Designing a minibinder for a BetI-type repressor domain

The target is a protein from Ktedonobacteria containing a BetI-type transcriptional repressor C-terminal domain. Its site is mostly helical and mixes charged residues, such as R19, R29, E33 and E97, with H22, Y23 and I26.

Target sequence: MNSSPPPLSLSITYKQAQRLTHYIQIFRRFAWENIEPTAERNAELRALQALHGRIMSKMDQHNESITLSIMPDERLAMKMMISHVLGRYQVSAATRERTLAIADLTALKSFLDGN

The 94-residue starting binder meets this site through its first helix, a loop and its third helix.

Starting binder: SDEDDRREAIWFFKPILHAYLEFLKKKAKRRHPGFTDKDVDETMEIAEKILTKKQEKILEKHLKKGEPWQHITDEELDEILNEAVKRYKERKKA

Computed backbone of the complex, before any changes:
């Protein structure tokens, strides 16, 4: 009955989806070269690449709103990505992308924590 | 709006480029352990020029054709590093 949690449903705008693909890519490039290459790290990076591909596929439909099914392994990988990228922006110089990224990543963190 | 889309693309241009360059710099050191710090730095200057041109084409497609911003793949980054190393070695012979 309680074998595994269902995927989370995340609804975001087209622009938020594009920015999410940017955050995923920024983290993956950092993590491959700077985080110890354990099986856990590798699995999390593969999960993020799978999520990235699904977001890009949905963006090709050009809908104003995109609904994503966040798989359980993607949820864990997203938490790691959010924690890292948010931490980087919080200590960086005040730029417009910093402000937008902090808002996006804080909202995503709250969504994942509340579910 | 088109103006909003242009601003956001411009805002993320440098962070994305920086992520690629950090990745390539570490890869260059790993693949070429005989490179001095100067060898790495000069190779990376060449790689940055190639990456910037490629990312500018991605930006142009994004803005002019309404395509999602595509991200440079690991294979494409490998090809850019190989080309930068080749050009650096050719420059050293001159």
């Amino acid at each position: 009955m309680n074998s595994s949690p269902p995927p989370l449903s995340l609804s975001i705008t087209y622009k938020q989806a594009q920015r999410l693909t940017h955050y995923i890519q920024i983290f993956r490039r950092f993590a491959w070269e700077n985080i110890e290459p354990t099986a856990e790290r590798n699995a999390e990076l593969r999960a993020l690449q799978a999520l990235h591909g699904r977001i890009m596929s949905k963006m090709d439909q050009h809908n104003e709103s995109i609904t994503l099914s966040i798989m359980p392994d993607e949820r864990l990988a997203m938490k790691m990505m959010i924690s890292h990228v948010l931490g980087r922006y919080q200590v960086s110089a005040a730029t417009r992308e910093r402000t937008l990224a902090i808002a996006d990543l804080t909202a995503l963190k709250s969504f994942l924590d509340g579910n | 709006s088109d103006e909003d889309d242009r601003r956001e693309a411009i805002w993320f241009f440098k962070p994305i480029l920086h992520a690629y360059l950090e990745f390539l710099k570490k890869k260059a050191k790993r693949r070429h352990p005989g490179f001095t710090d100067k060898d790495v730095d000069e190779t990376m200057e060449i790689a940055e020029k190639i990456l910037t041109k490629k990312q500018e084409k991605i930006l142009e497609k994004h803005l002019k054709k309404g395509e999602p911003w595509q991200h440079i793949t690991d294979e494409e980054l490998d090809e850019i590093l190989n080309e930068a190393v080749k050009r650096y070695k050719e420059r050293k012979k001159a």

All structures and binding effects here are computed, and only experiments could confirm them. Each mutant changes one binder residue in the incumbent, the best design so far, and is compared with it.

1. What does D5Q do, early in the first helix? Prediction: It greatly destabilizes the complex, leaving no reliable pose. Binder D5 forms a salt bridge with target K15. Neutral glutamine cannot supply that charge, which may explain the loss.

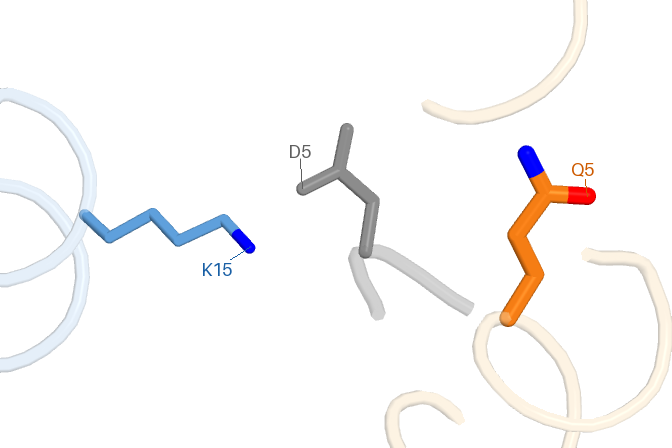
D5Q laid onto the earlier pose near target K15, with the old side chain gray, the new one orange and target residues blue. Dashes in these pictures mark polar contacts in a single prediction; only those that persist from model to model count as bonds in the text.

2. How does Y20V fare, midway along that helix? Prediction: The change is computed to be highly unfavorable, with no dependable binding mode. Binder Y20 rests against target R29. Valine may be too short to reach the arginine and has no polar group to offer it.

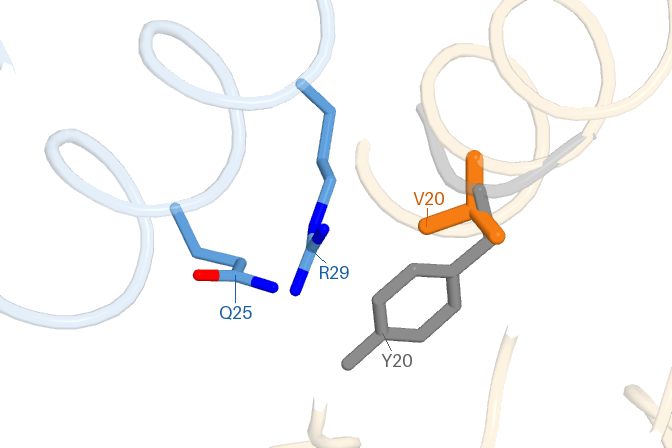
Y20V overlaid on the earlier pose, with target Q25 and R29.

3. What follows from F23M, one turn further on? Prediction: The modelled interface deteriorates sharply, and the binder's placement becomes uncertain. Binder F23 lies against target R29 and E33. Methionine is also hydrophobic, but its flexible chain may be a poor substitute for a flat ring.

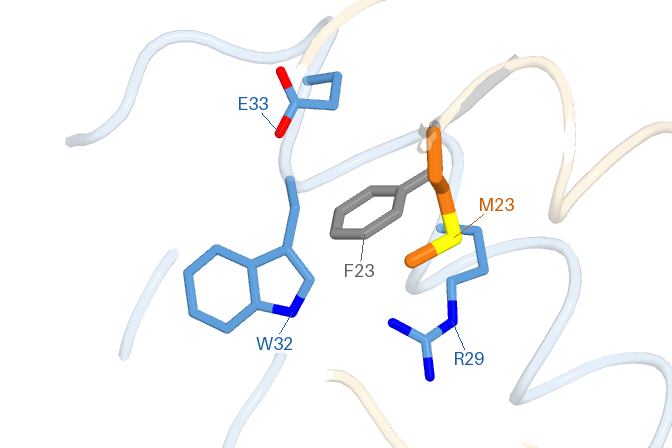
F23M set on the earlier pose, with target R29, W32 and E33.

4. What is the effect of P15K, within the first helix? Prediction: Affinity is expected to fall steeply, and no convincing pose emerges. Binder P15 touches target E97. Lysine could in principle pair with that glutamate, but may be too long for the space.

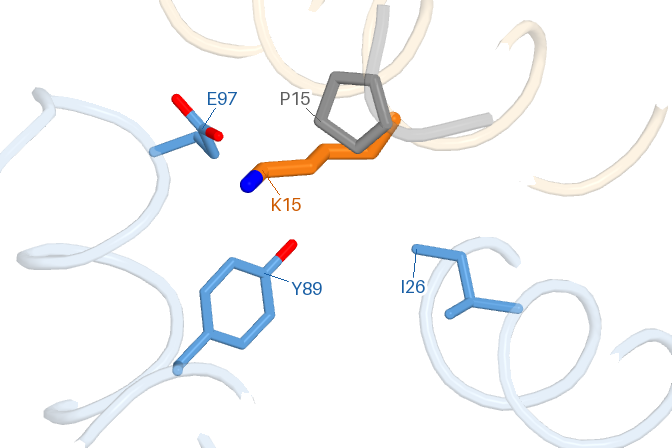
P15K laid onto the earlier pose, with target I26, Y89 and E97.

5. How does F12V affect the complex? Prediction: It is strongly destabilizing, and the model settles on no trustworthy arrangement. Binder F12, in the first helix, contacts target R19, H22, Y23 and E97. Valine removes the ring and adds a branch next to the backbone, which helices tend to disfavor; the cause remains unclear.

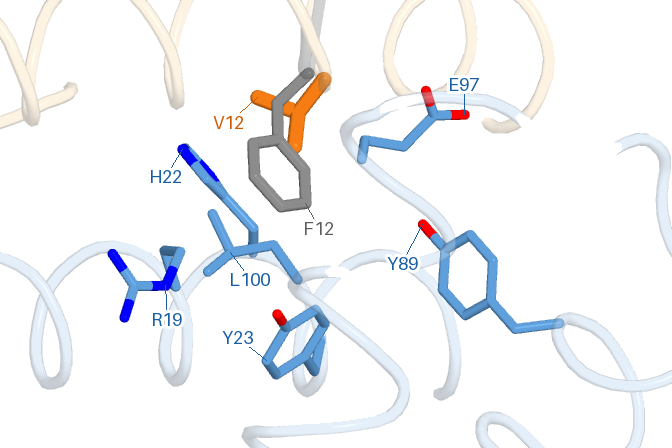
F12V overlaid on the earlier pose, with target R19, H22, Y23, Y89, E97 and L100.

6. What happens with D4M, near the binder's N-terminus? Prediction: Binding is computed to be much weaker, with no secure pose. Binder D4 only grazes target K15, so its contacts do not explain so large an effect.

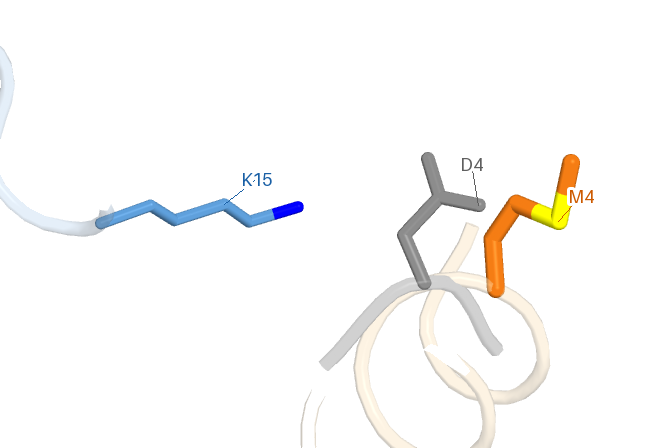
D4M in close-up, with target K15.

7. What does Y20E do at the middle of the first helix? Prediction: The modelled interface improves, and this mutant becomes the incumbent. Like the tyrosine, binder E20 lies against target R29, but it adds a salt bridge to that arginine and a hydrogen bond to target Q25. An acid plausibly complements this basic, polar patch in a way valine cannot.

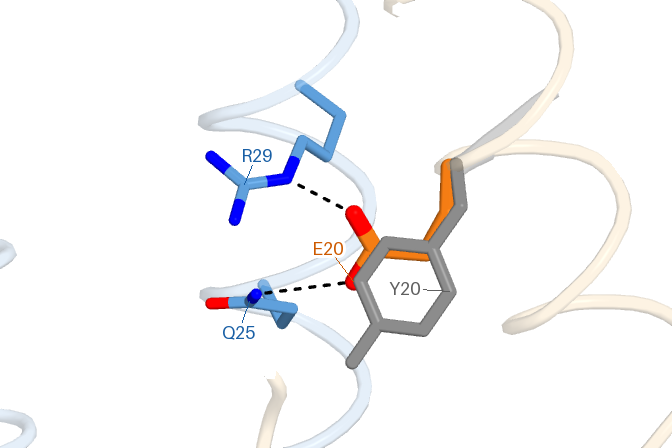
Y20E beside target Q25 and R29.

8. How does F23P compare with the new incumbent? Prediction: It is highly unfavorable, giving no credible pose. Binder F23 now contacts target W32 as well as R29 and E33. Proline removes that broad surface and may also bend the helix.

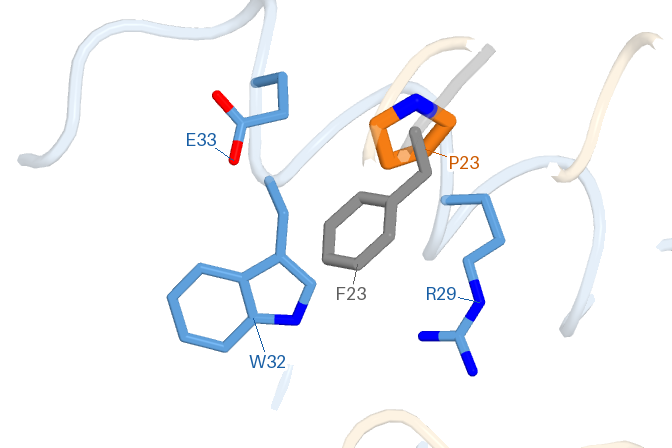
F23P set on the earlier pose, with target R29, W32 and E33.

9. What comes of W69L, in the binder's loop? Prediction: Affinity is expected to drop greatly, and the docking becomes unreliable. Binder W69 covers target Q18 and H22, with a backbone hydrogen bond to Q18. Leucine could still make a backbone bond, so the missing large ring is the likelier cause.

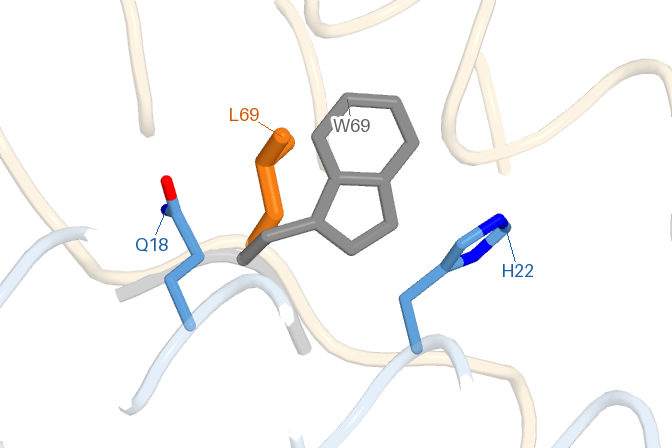
W69L beside target Q18 and H22.

10. How does the neighboring loop change P68Y fare? Prediction: Binding is computed to be reduced. Binder P68 touches target M59, while the tyrosine spreads across target M56, M59 and D60. The wider contact brings no net benefit, perhaps because proline's rigidity helps shape the loop.

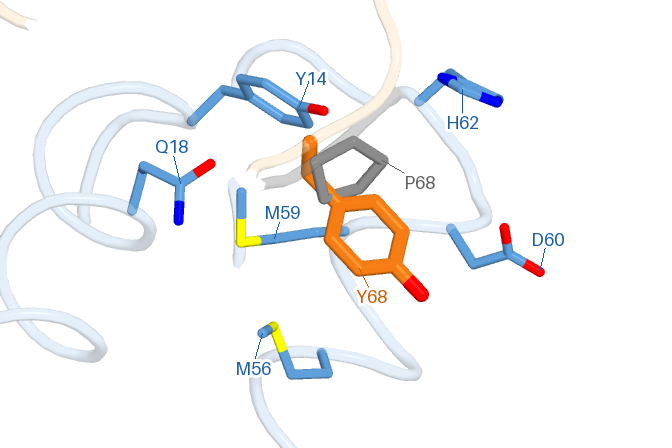
P68Y with target Y14, Q18, M56, M59, D60 and H62.

11. What does W11N do in the first helix? Prediction: The modelled interface deteriorates severely. Binder W11 lies against target R96 and E97, whereas asparagine reaches only E97. Binder E20 also loses its polar bonds to target Q25 and R29, suggesting that the large ring helps seat the whole helix.

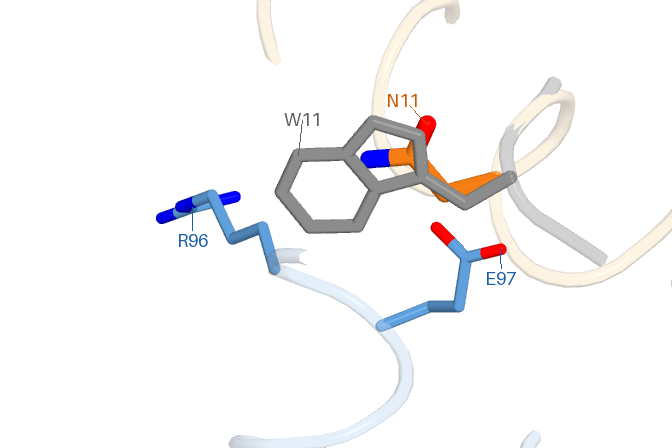
W11N beside target R96 and E97.

12. What is the effect of P15N, one turn along? Prediction: It stabilizes the complex and joins Y20E in the incumbent. Where proline touches target E97, binder N15 nestles against target Y89 and hydrogen bonds to it. Binder W11 shifts from target R96 toward Y89, and binder D4 and R7 gain salt bridges to target R96 and E97, respectively. A short polar residue seems to fit here, and removing proline may also relax the helix.

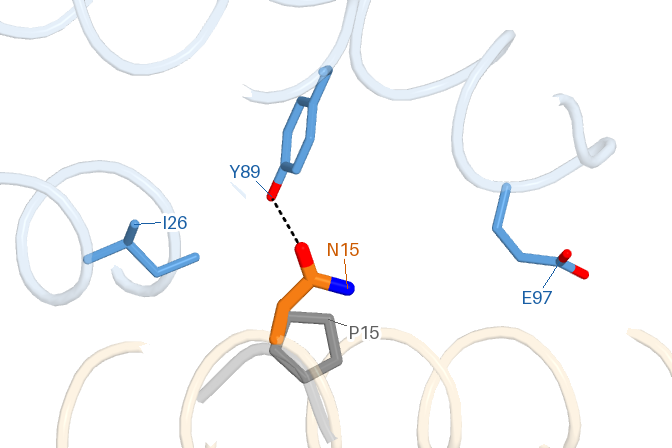
P15N with target I26, Y89 and E97.

13. How does F23K affect binding? Prediction: It is expected to reduce affinity drastically, leaving the pose unresolved. Lysine replaces the ring lying on target R29, W32 and E33. It could attract E33 but might repel R29, and like methionine and proline it lacks an aromatic face.

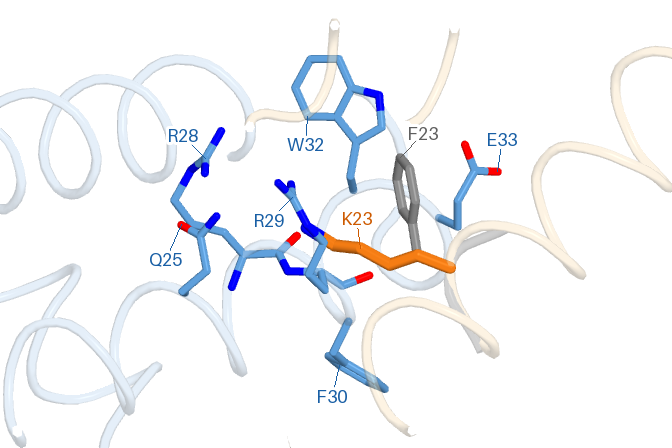
F23K laid onto the earlier pose, with target Q25, R28, R29, F30, W32 and E33.

14. What follows from N15S? Prediction: Binding is computed to be essentially unchanged, and the incumbent keeps N15. Serine retains the hydrogen bond to target Y89 without the packing, while binder W11 and H18 gain hydrogen bonds to target T95 and R88, respectively. Either small polar side chain appears to suit this spot.

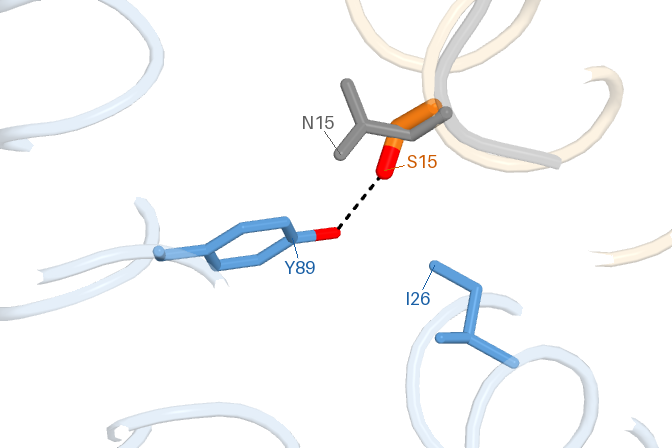
N15S beside target I26 and Y89.

15. What does I16P do to the complex? Prediction: It is strongly destabilizing, and the binder cannot be placed with confidence. Binder I16 sits against target H22 and I26. Proline probably sacrifices this hydrophobic fit and disturbs the helix backbone.

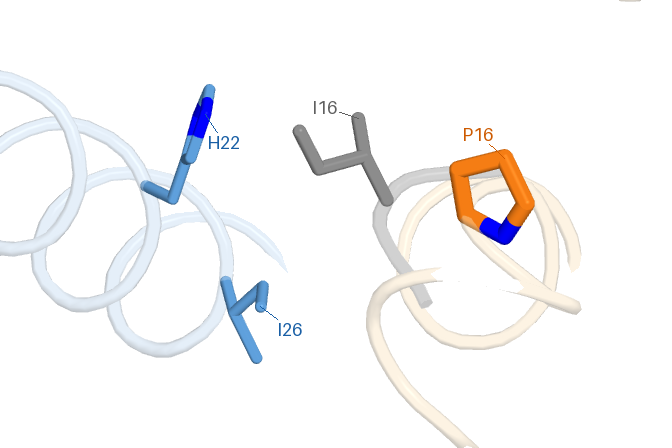
I16P overlaid on the earlier pose, with target H22 and I26.

16. How does F12N fare? Prediction: Affinity is expected to stay about the same, and F12 remains in the incumbent. Of the ring's target partners R19, H22 and Y23, asparagine keeps only H22. Binder H18 gains a hydrogen bond to target R88, while binder N15 loses its bond to target Y89. The ring thus seems dispensable here. Valine was tried on an earlier design, so the two results are not directly comparable.

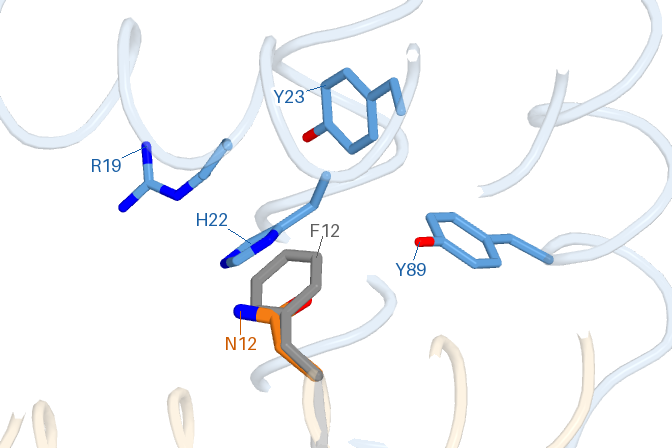
F12N with target R19, H22, Y23 and Y89.

17. What happens with H71T, in the loop? Prediction: The change is computed to be very unfavorable. Binder H71 fits among target T21, H22, Q25 and H52, hydrogen bonding to both histidines. Threonine bonds to Q25 and H52 but packs only against Q25, and binder I72 loses its backbone bond to Q25. Polarity alone apparently cannot replace a ring that fills the space.

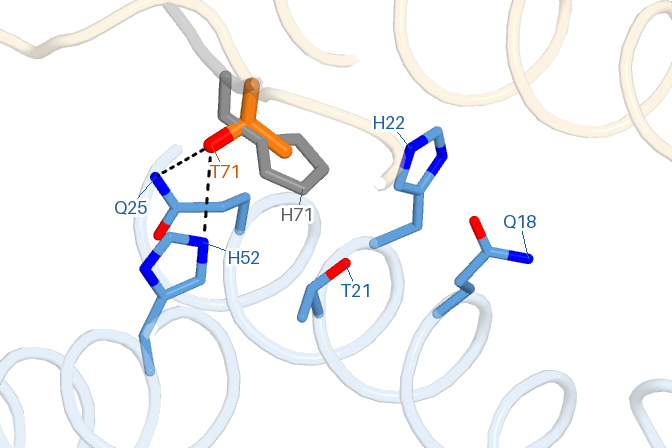
H71T among target Q18, T21, H22, Q25 and H52.

18. What is the effect of K26P, late in the first helix? Prediction: The modelled interface deteriorates greatly. Binder K26 lies along target E33 and N34 and hydrogen bonds to N34, whereas proline only brushes E33. Binder E20 also loses its packing against target R29. Both the shorter reach and a distorted helix may contribute.

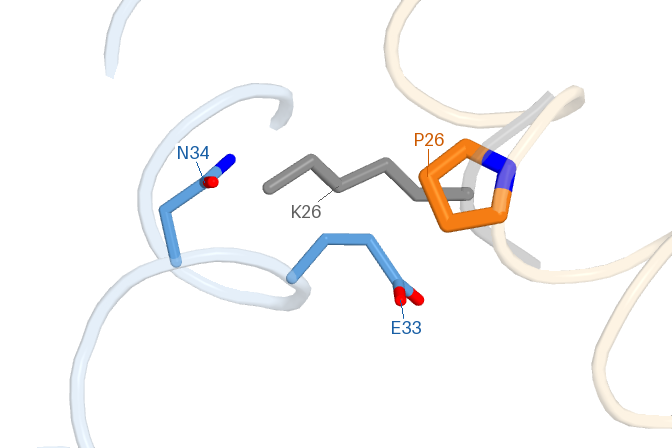
K26P beside target E33 and N34.

The best design carries Y20E and P15N. It is predicted to bind far better than the starting binder, with a confidently modelled interface.

Final binder: SDEDDRREAIWFFKNILHAELEFLKKKAKRRHPGFTDKDVDETMEIAEKILTKKQEKILEKHLKKGEPWQHITDEELDEILNEAVKRYKERKKA

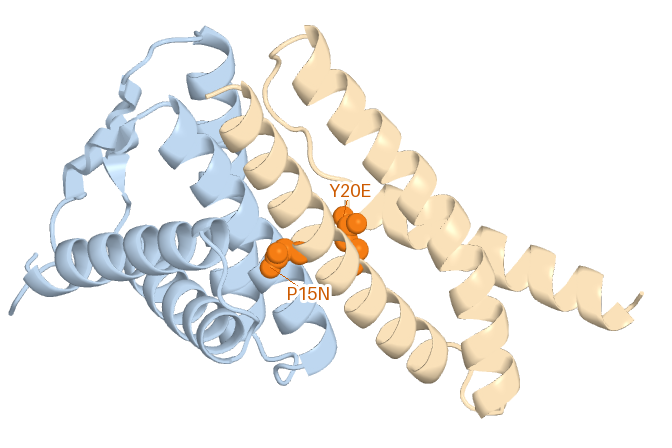
The whole final complex, with the target pale blue, the binder pale orange and the changed side chains as orange spheres.

What does this target want from a binder? The predictions favor large rings at binder W11, against target Y89, E97, R98 and A101; at F23, against target R29, W32 and E33; and at W69, against target Q18 and H22. They also favor binder H71 bridging target H22 and H52, hydrophobic I16 against target I26, and the reach of K26 toward target N34.

Binder position 15 is best served by a small polar residue facing target Y89, and position 20 by glutamate beside target R29, although the final model shows only packing there. Acids at binder positions 4 and 5 are favored too, pairing with target R96 and K15, respectively. Binder position 12 accepts asparagine as well as phenylalanine.

The predictions argue against proline at binder positions 16, 23 and 26, valine at 12 or 20, lysine at 15, tyrosine at 68, and replacing the rings at 11, 23, 69 or 71.